# Shaping a nanobody against a STAS/SEC14 domain protein

The target is a STAS/SEC14 domain-containing protein from Alphaproteobacteria, and the sequence used here may be a single domain of it.

Target sequence: MQAPAQTIQIDHAHKLVEVRLSGFFTAEDAAWTGEELRASILALGTAAGEHVTLYDATDLSIAPNETVEAVKSMFANPQVRPLWARKVAIVSRSALGRMQLQRLREARGDIEIFDDRDAAMAWLLAA

The binder is a nanobody (VHH), which starts as: QLQLVETGGGLVKPGGSLRLSCVVSGFFFYYFRHAWVRQAPGKELEWVSSINQGENEIYYEDSVKGRFTISTDNAKNTLYLQMSSLKPEDTAVYYCARVRNRGGLNRIAHWGQGTQVTVSS

This is the structural model for those sequences.
């Protein structure tokens, strides 16, 4: 199994948080990524909640069902609602990967899934 | 701003009991691995017990098995260590820790300020 990895980059000019994900995530791995992401969002100060987020999941492996359910639970938790992005796009290169990610929309229907990073970015940055 | 705050330490006679508590700030307590670790004067840090609820995994160091019990209260984001049949060699500062497992290797990612447990006549 490929080791899980994530990077988080902030584009302050566009209030954009970019999260690149790769490898195989357990539910615990997803929880750690979420903690790092929330810390990055809090560091945005007043821009938190006004930001948009791109998840680049191009190299993300298919996850166990337990991981998907944990991520759904974390995405939908009202305690973190003030940190929700205004728009969320997820990019995945495979149809199977996109089918798995579509399940996250059960928890947050405002998530949009793309197979093309440029299309996702154009959608995120549109007014 | 993860904070872990231990309480419940103190002075107790051999054979006595103490219950340590650790309140963990933040969200999603259930999904993280947590541990109790201890350090006696002049000694190296020692793993005492750990719990990962999502994986249904609990571990105890051999010298505490049958005497110590780790548990959680998810509604209160709280980790516990019930200590019974305490011995002088259990004397240490006890720390609550959030643990990250990478490649099968456990690492303390965050820990608290600790609580002193002293077992003495």
């Amino acid at each position: 199994m490929q080791a899980p990895a994530q990077t988080i980059q902030i584009d302050h000019a566009h209030k954009l948080v970019e999260v690149r994900l790769s490898g195989f995530f357990t539910a615990e791995d997803a929880a750690w990524t979420g903690e790092e992401l929330r810390a990055s969002i809090l560091a945005l100060g007043t821009a938190a909640g006004e930001h948009v987020t791109l998840y680049d999941a191009t190299d993300l492996s298919i996850a166990p069902n337990e991981t998907v359910e944990a991520v759904k639970s974390m995405f939908a938790n009202p305690q973190v609602r003030p940190l929700w992005a205004r728009k969320v796009a997820i990019v995945s290169r495979s149809a199977l990967g996109r089918m798995q990610l579509q399940r996250l929309r059960e928890a947050r229907g405002d998530i949009e899934i793309f197979d093309d990073r440029d299309a996702a970015m154009a959608w995120l940055l549109a007014a | 701003q993860l904070q872990l705050v231990e309480t419940g330490g103190g002075l107790v006679k051999p054979g006595g009991s103490l219950r340590l508590s650790c309140v963990v700030s933040g969200f999603f307590f259930y999904y993280f691995r947590h541990a109790w670790v201890r350090q006696a004067p002049g000694k190296e840090l020692e793993w005492v017990s750990s719990i990962n609820q999502g994986e249904n995994e609990i571990y105890y160091e051999d010298s505490v098995k049958g005497r110590f019990t780790i548990s959680t209260d998810n509604a209160k984001n709280t980790l516990y260590l019930q200590m019974s049949s305490l011995k002088p060699e259990d004397t240490a500062v006890y720390y609550c820790a959030r643990v990250r497992n990478r490649g099968g290797l456990n690492r303390i990612a965050h820990w608290g300020q600790g609580t002193q447990v002293t077992v003495s006549s």

The site on the target is mostly helical. One stretch carries the acidic E28 and E35, the aromatic W32 and the basic R38. Another offers the nonpolar A70, M74 and V80 alongside the polar N77 and Q79. The nanobody meets this surface with its three binding loops, CDR1, CDR2 and CDR3. Numbering runs sequentially along each chain and follows no antibody scheme.

Nothing here is measured: every structure and outcome comes from computational prediction. Each candidate makes one or more swaps in the current lead, the best design so far, which at first is the starting nanobody.

## 1. Candidate G54->D

The binder's G54, in CDR2, only grazes target E66. If G54->D is made, binding to the target is likely to be poorer.

The aspartate finds no lasting partner. Binder Y31 gains a hydrogen bond to target S73, but binder N52 loses its hydrogen bond to target E28, and binder F32 comes away from target E35. An acid may be unwelcome near E66, or the loop may need glycine's flexibility. The swap is dropped.

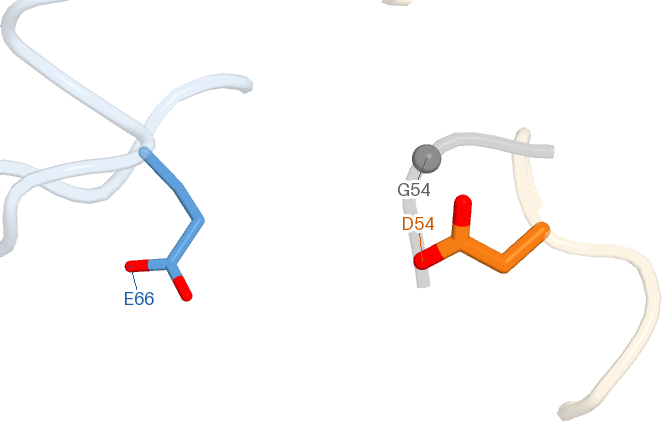
G54->D near target E66, with the old side chain in gray, the new one in orange and target residues in blue. Dashes in these pictures mark polar contacts in a single prediction; some don't hold up in repeat predictions, and the text doesn't count them.

## 2. Candidate R100->Y

In CDR3, binder R100 lies against target W32. With R100->Y, predicted affinity goes down.

Tyrosine still rests on W32, but target E28 loses both its salt bridge to binder R33 and its hydrogen bond to binder N52. Covering the tryptophan is apparently only part of the job, and arginine's positive charge may suit the acidic surroundings. R100 stays.

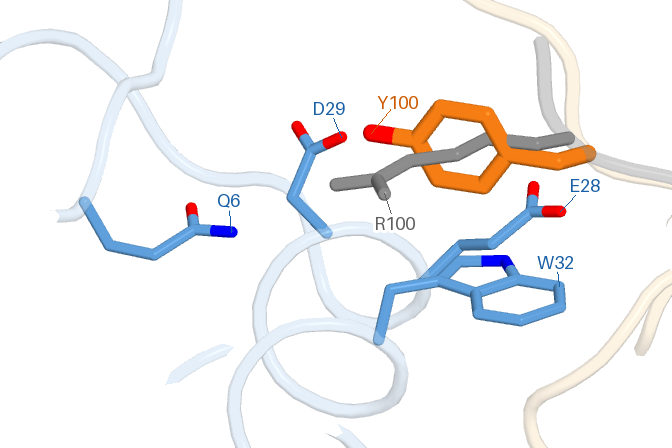
R100->Y with target Q6, E28, D29 and W32.

## 3. Candidate R100->S

The same binder arginine, resting on target W32, now becomes a small polar serine. Relative to the current lead, R100->S is predicted to bind worse.

Serine keeps contact with W32, and binder R102 moves in to touch that ring and hydrogen-bond to target Q6. The bond from binder N52 to target E28 is lost again. A large and a small neutral residue both fall short, which points toward charge as the missing property. The current lead is unchanged.

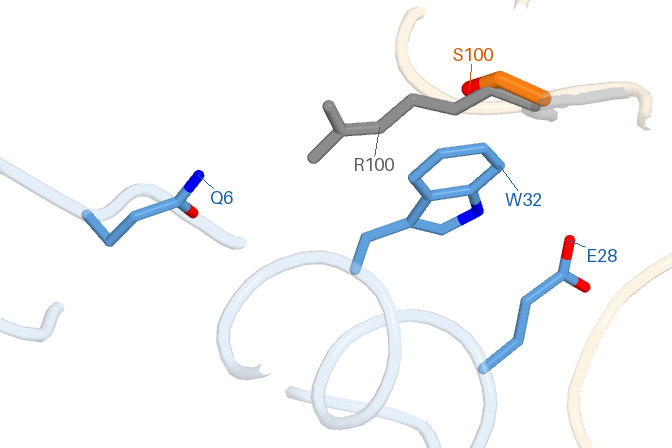
R100->S with target Q6, E28 and W32.

## 4. Candidate F28->G

Binder F28, in CDR1, nestles among target R38, M74, N77 and V80. If F28->G is made, binding is expected to be poorer.

Glycine holds no stable contact. The neighboring binder F27 trades target V80 for N77, and binder Y31 reaches target A27. These adjustments probably cannot replace a ring buried in a largely nonpolar patch, so F28 is kept.

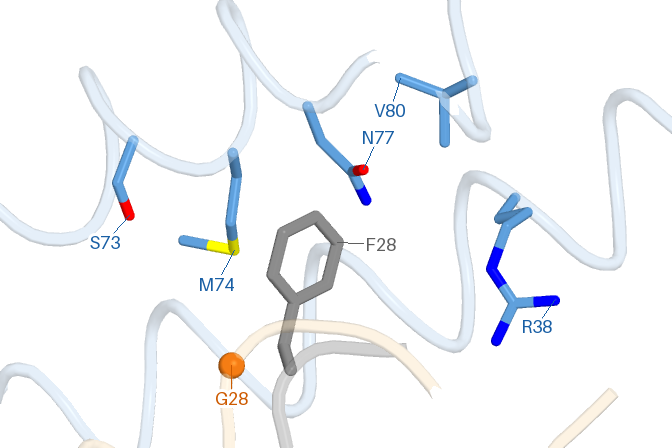
F28->G with target R38, S73, M74, N77 and V80.

## 5. Candidate R33->Y

Binder R33, in CDR1, forms a salt bridge with target E28. Predicted affinity falls sharply with R33->Y.

Tyrosine lies against E28 but cannot pair with its charge, and binder N52 also loses its hydrogen bond to that glutamate. The size of the loss suggests that E28 needs a positive partner and that simple contact is a poor substitute. R33 stays.

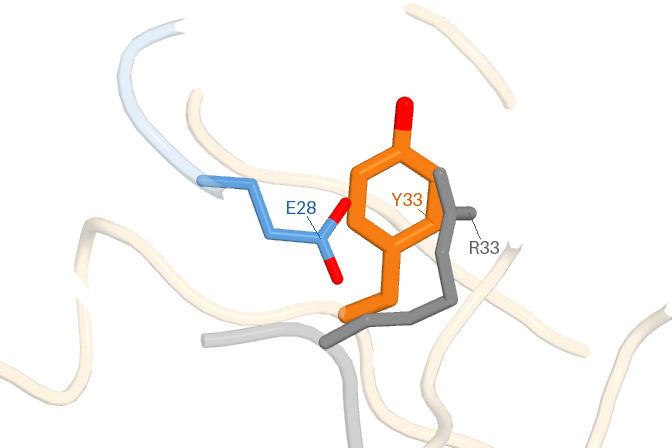
R33->Y with target E28.

## 6. Candidate R98->Y

Binder R98, in CDR3, leans on target W32 and makes a salt bridge with target E35. Compared with the current lead, R98->Y is modelled as a weaker binder.

Tyrosine preserves the W32 contact and gives up the salt bridge. Binder L2 now touches target W32 and E35, and binder F27 reaches target R38. However, binder F28 loses target R38 and N77, and binder N52 loses target E28. The cost could lie in the missing charge, the shifted CDR1 contacts, or both. The swap is set aside.

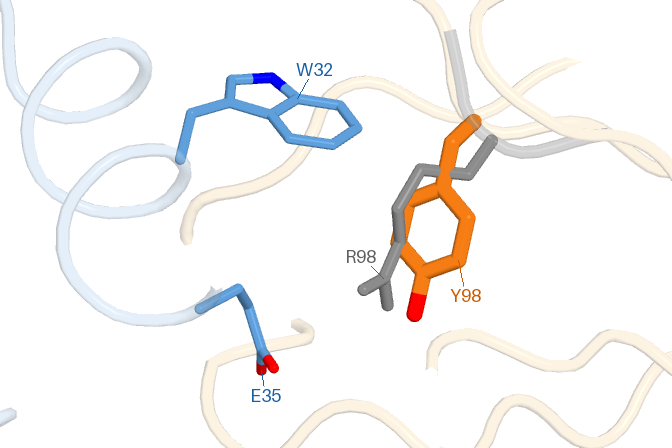
R98->Y with target W32 and E35.

## 7. Candidate F32->W

The binder's F32, in CDR1, fits against the target's A31, W32 and E35. If F32->W is made, binding is expected to be far poorer.

The prediction yields no reliable arrangement of the complex, so there are no new contacts to interpret. One plausible reading is that the space against this helix accepts a phenyl ring but not the larger indole. F32 remains.

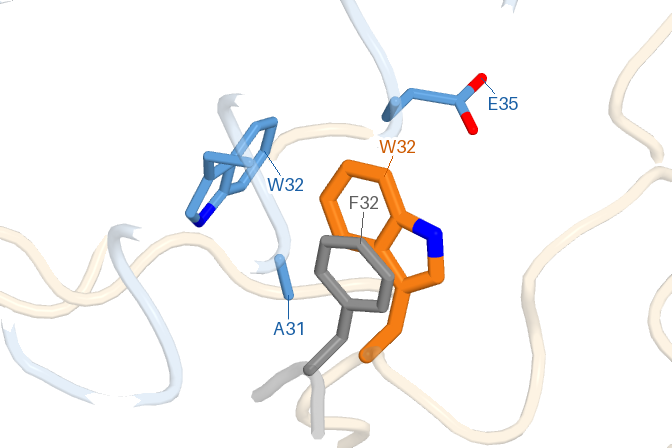
Binder F32->W with target A31, W32 and E35.

## 8. Candidate Y31->H

Binder Y31, in CDR1, covers target A70 and M74. Computed affinity moves down with Y31->H.

Histidine keeps A70 but no longer reaches M74, and the bond between binder N52 and target E28 disappears. A smaller, more polar ring is probably a poorer match for these nonpolar side chains. Y31 is retained.

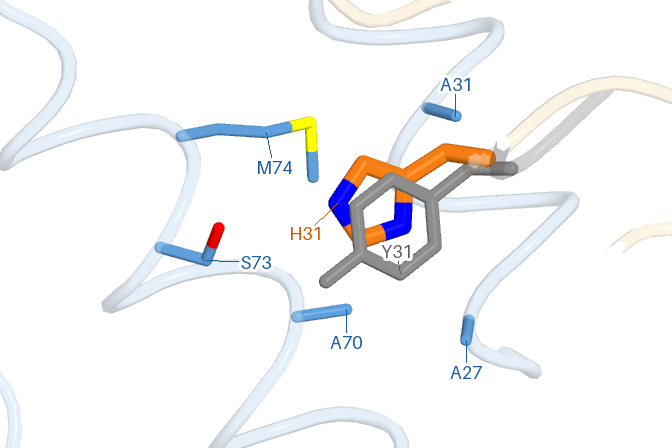
Y31->H with target A27, A31, A70, S73 and M74.

## 9. Candidate G26->L with N101->R

Binder G26, in CDR1, has no persistent contact with the target, while binder N101, in CDR3, just brushes target E28. Relative to the current lead, G26->L with N101->R is predicted to bind better.

Leucine settles against target E35. Next door, binder F27 gains a backbone hydrogen bond to E35 and packs against target E35 and R38. R101 still only brushes E28, though its charge may complement the acidic surface from a distance. Because the swaps arrive together, this candidate cannot divide the credit. Both enter the current lead.

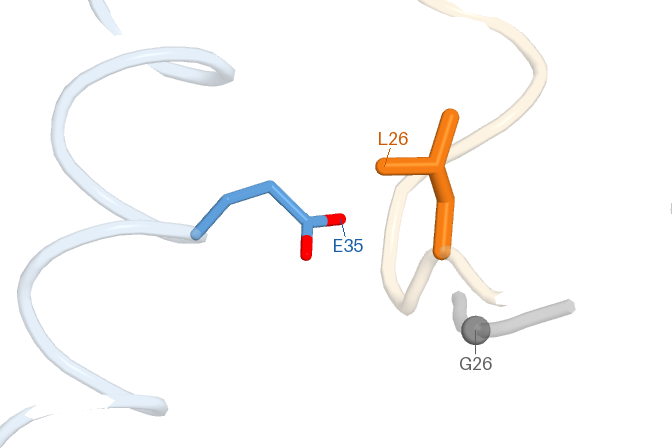
G26->L with target E35.

## 10. Candidate R101->N

Binder R101, at the fringe of target E28, returns to asparagine while L26 stays in place. If R101->N is made, binding is likely to be much poorer.

Asparagine makes the same marginal contact, yet CDR1 loosens: binder F27 loses its packing and backbone hydrogen bond with target E35, and binder F28 loses target G34. Arginine therefore matters in this background, and L26 alone does not hold the CDR1 arrangement. The direct contacts at 101 do not explain why, although longer-range attraction is a possibility. R101 stays.

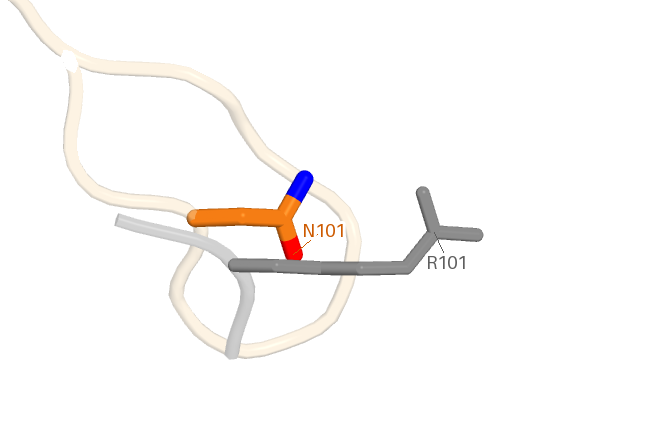
R101->N, with no target residue close enough to be drawn.

## 11. Candidate R33->L with R100->E

Binder R33 pairs with target E28, and binder R100 rests on target W32. With R33->L and R100->E together, predicted affinity drops.

Both new side chains merely skim E28. Binder R98 takes over a salt bridge to it, and binder F32 also touches it. Meanwhile, binder F27 loses its packing on target E35 and its backbone hydrogen bond to target N77, and binder F28 loses target R38. Removing positive charges and adding an acid beside an acidic patch is probably unfavorable, though neither swap can be blamed alone. Neither is kept.

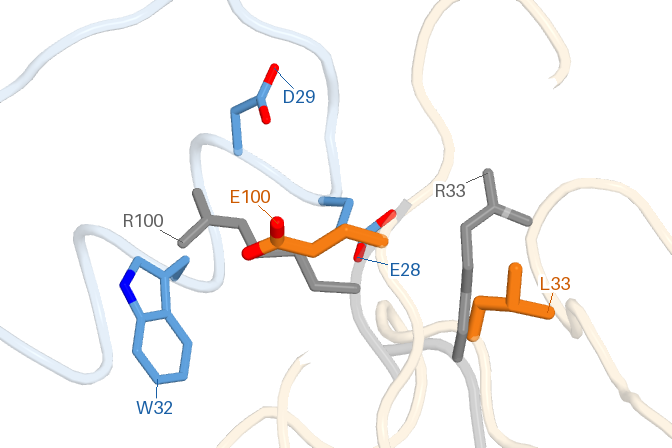
R33->L and R100->E with target E28, D29 and W32.

## 12. Candidate F27->Y

In CDR1, binder F27 now touches target E35, R38, L42, Q79 and V80, and makes backbone hydrogen bonds to E35 and N77. Against the current lead, F27->Y is expected to bind better.

Tyrosine keeps those hydrogen bonds and most of the packing, exchanging target L42 for L83. Its hydroxyl shows no new hydrogen bond, so the reason for the gain is uncertain. The ring may simply sit better on this mixed polar and nonpolar surface. Y27 joins L26 and R101 in the current lead.

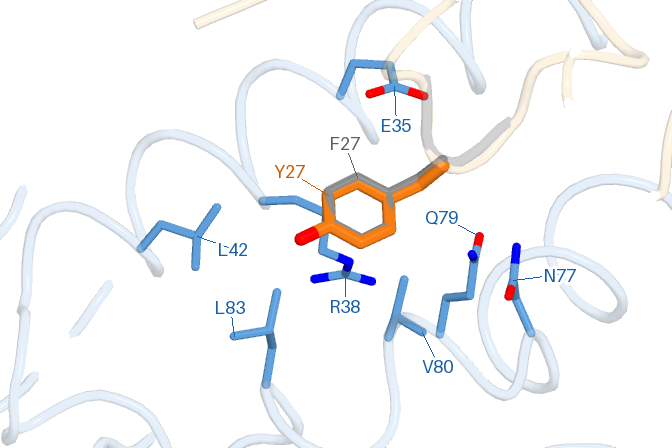
F27->Y with target E35, R38, L42, N77, Q79, V80 and L83.

## 13. Candidate L26->G with N56->G

Binder L26 lies against target E35, whereas binder N56, in CDR2, has no regular target partner. If L26->G and N56->G are made, binding is predicted to be poorer.

Neither glycine engages the target. Binder Y27 loses its backbone hydrogen bond to target E35 and its packing on E35 and R38, although binder R98 regains a salt bridge with E35. This mirrors the contacts gained in candidate 9 and suggests that leucine helps position its neighbor, but a cost from N56->G cannot be excluded. Both swaps are discarded.

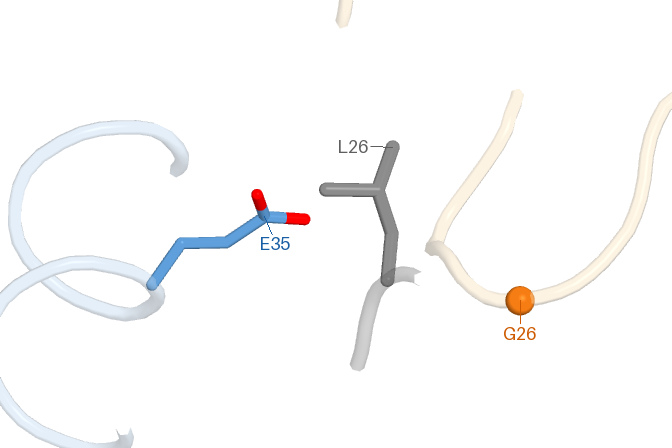
L26->G with target E35.

## 14. Candidate L26->K with R100->L

Binder L26 contacts target E35, and binder R100 contacts target W32. For L26->K with R100->L, computed affinity is down by a large margin.

The nanobody cannot be placed on the target with confidence. Lysine beside a glutamate and leucine beside a tryptophan each look reasonable on paper, but the pair removes both a nonpolar contact in CDR1 and a positive charge in CDR3. Either loss could be responsible. The current lead stands.

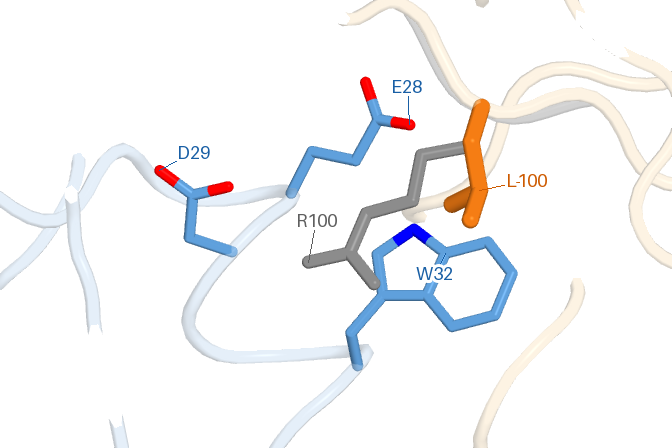
R100->L laid onto the earlier design's pose, with target E28, D29 and W32.

## 15. Candidate H34->Y

Binder H34, at the end of CDR1, makes no sustained contact with the target. Relative to the current lead, H34->Y is predicted to bind better.

Tyrosine makes none either, but binder R100 gains a salt bridge with target D29. The effect seems indirect: the larger ring may support CDR3 in a shape that brings the arginine to the aspartate. Y34 is carried forward.

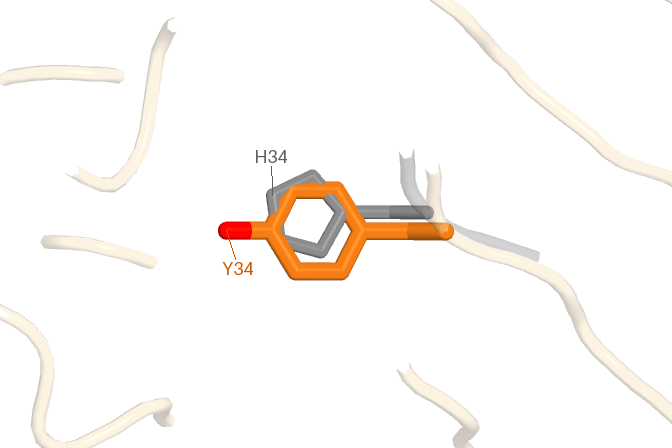
H34->Y, with no target residue near enough to be drawn.

## 16. Candidate F28->I with Y31->R

Binder F28 now sits among target G34, E35, R38, M74, N77 and V80, with a backbone hydrogen bond to E35. Binder Y31 spans target A27, A31, A70 and M74. If F28->I and Y31->R are made, binding is expected to be far poorer.

No trustworthy pose emerges. Both original rings bridge the two stretches of the site, and a branched aliphatic residue and a charged one probably cannot fill that largely nonpolar space in the same way. Their separate effects are unknown, and both rings stay.

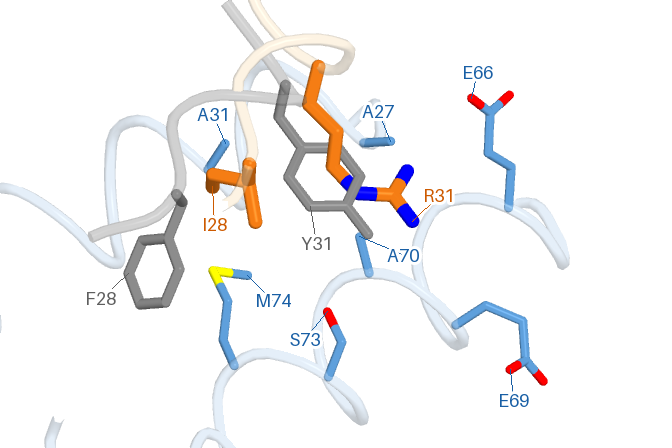
F28->I and Y31->R with target A27, A31, E66, E69, A70, S73 and M74.

## 17. Candidate R100->Y

Binder R100 now combines its contact on target W32 with a salt bridge to target D29. In this setting, R100->Y sends predicted affinity down.

Tyrosine keeps neither interaction and only grazes target E28. Binder F28 gains contact with target A31, which apparently does not compensate. As in candidates 2 and 3, the likely lesson is that this position benefits from a positive charge. R100 is kept.

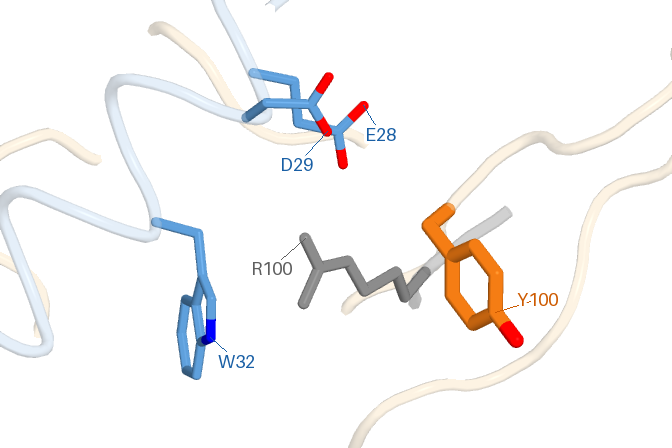
R100->Y with target E28, D29 and W32.

## The final design

The best design is candidate 15, which carries G26->L, F27->Y, H34->Y and N101->R. It is predicted to bind far better than the starting nanobody, and its interface is modelled with confidence.

Final sequence: QLQLVETGGGLVKPGGSLRLSCVVSLYFFYYFRYAWVRQAPGKELEWVSSINQGENEIYYEDSVKGRFTISTDNAKNTLYLQMSSLKPEDTAVYYCARVRRRGGLNRIAHWGQGTQVTVSS

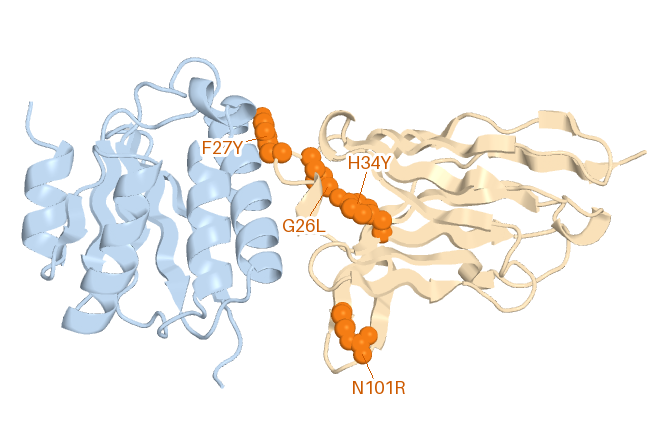
The whole final complex, with the target in pale blue, the binder in pale orange and the side chains that differ from the start as orange spheres.

## What this target wants from a binder

The predictions favor an aromatic CDR1 spread across both stretches of the site. Binder Y27 and F28 cover the region around target E35, R38 and V80, and both make backbone hydrogen bonds to E35. Binder Y31 covers target A70 and M74, while binder F32 fits against target A31, W32 and E35. Leucine at binder position 26 appears to support this arrangement, although its contribution is never cleanly separated.

They also favor positive charge facing the target's acidic patch, with binder R33 paired to target E28 and binder R100 to target D29. Binder R98, R100, A109 and H110 gather around target W32. Arginine at binder position 101 and tyrosine at 34 are preferred despite little or no direct contact, so residues just outside the interface deserve attention too.

The predictions argue against replacing the binder's arginines at 33, 98, 100 or 101 with neutral or acidic residues, shrinking or removing the rings at 28 and 31, enlarging F32 to tryptophan, and putting aspartate at 54.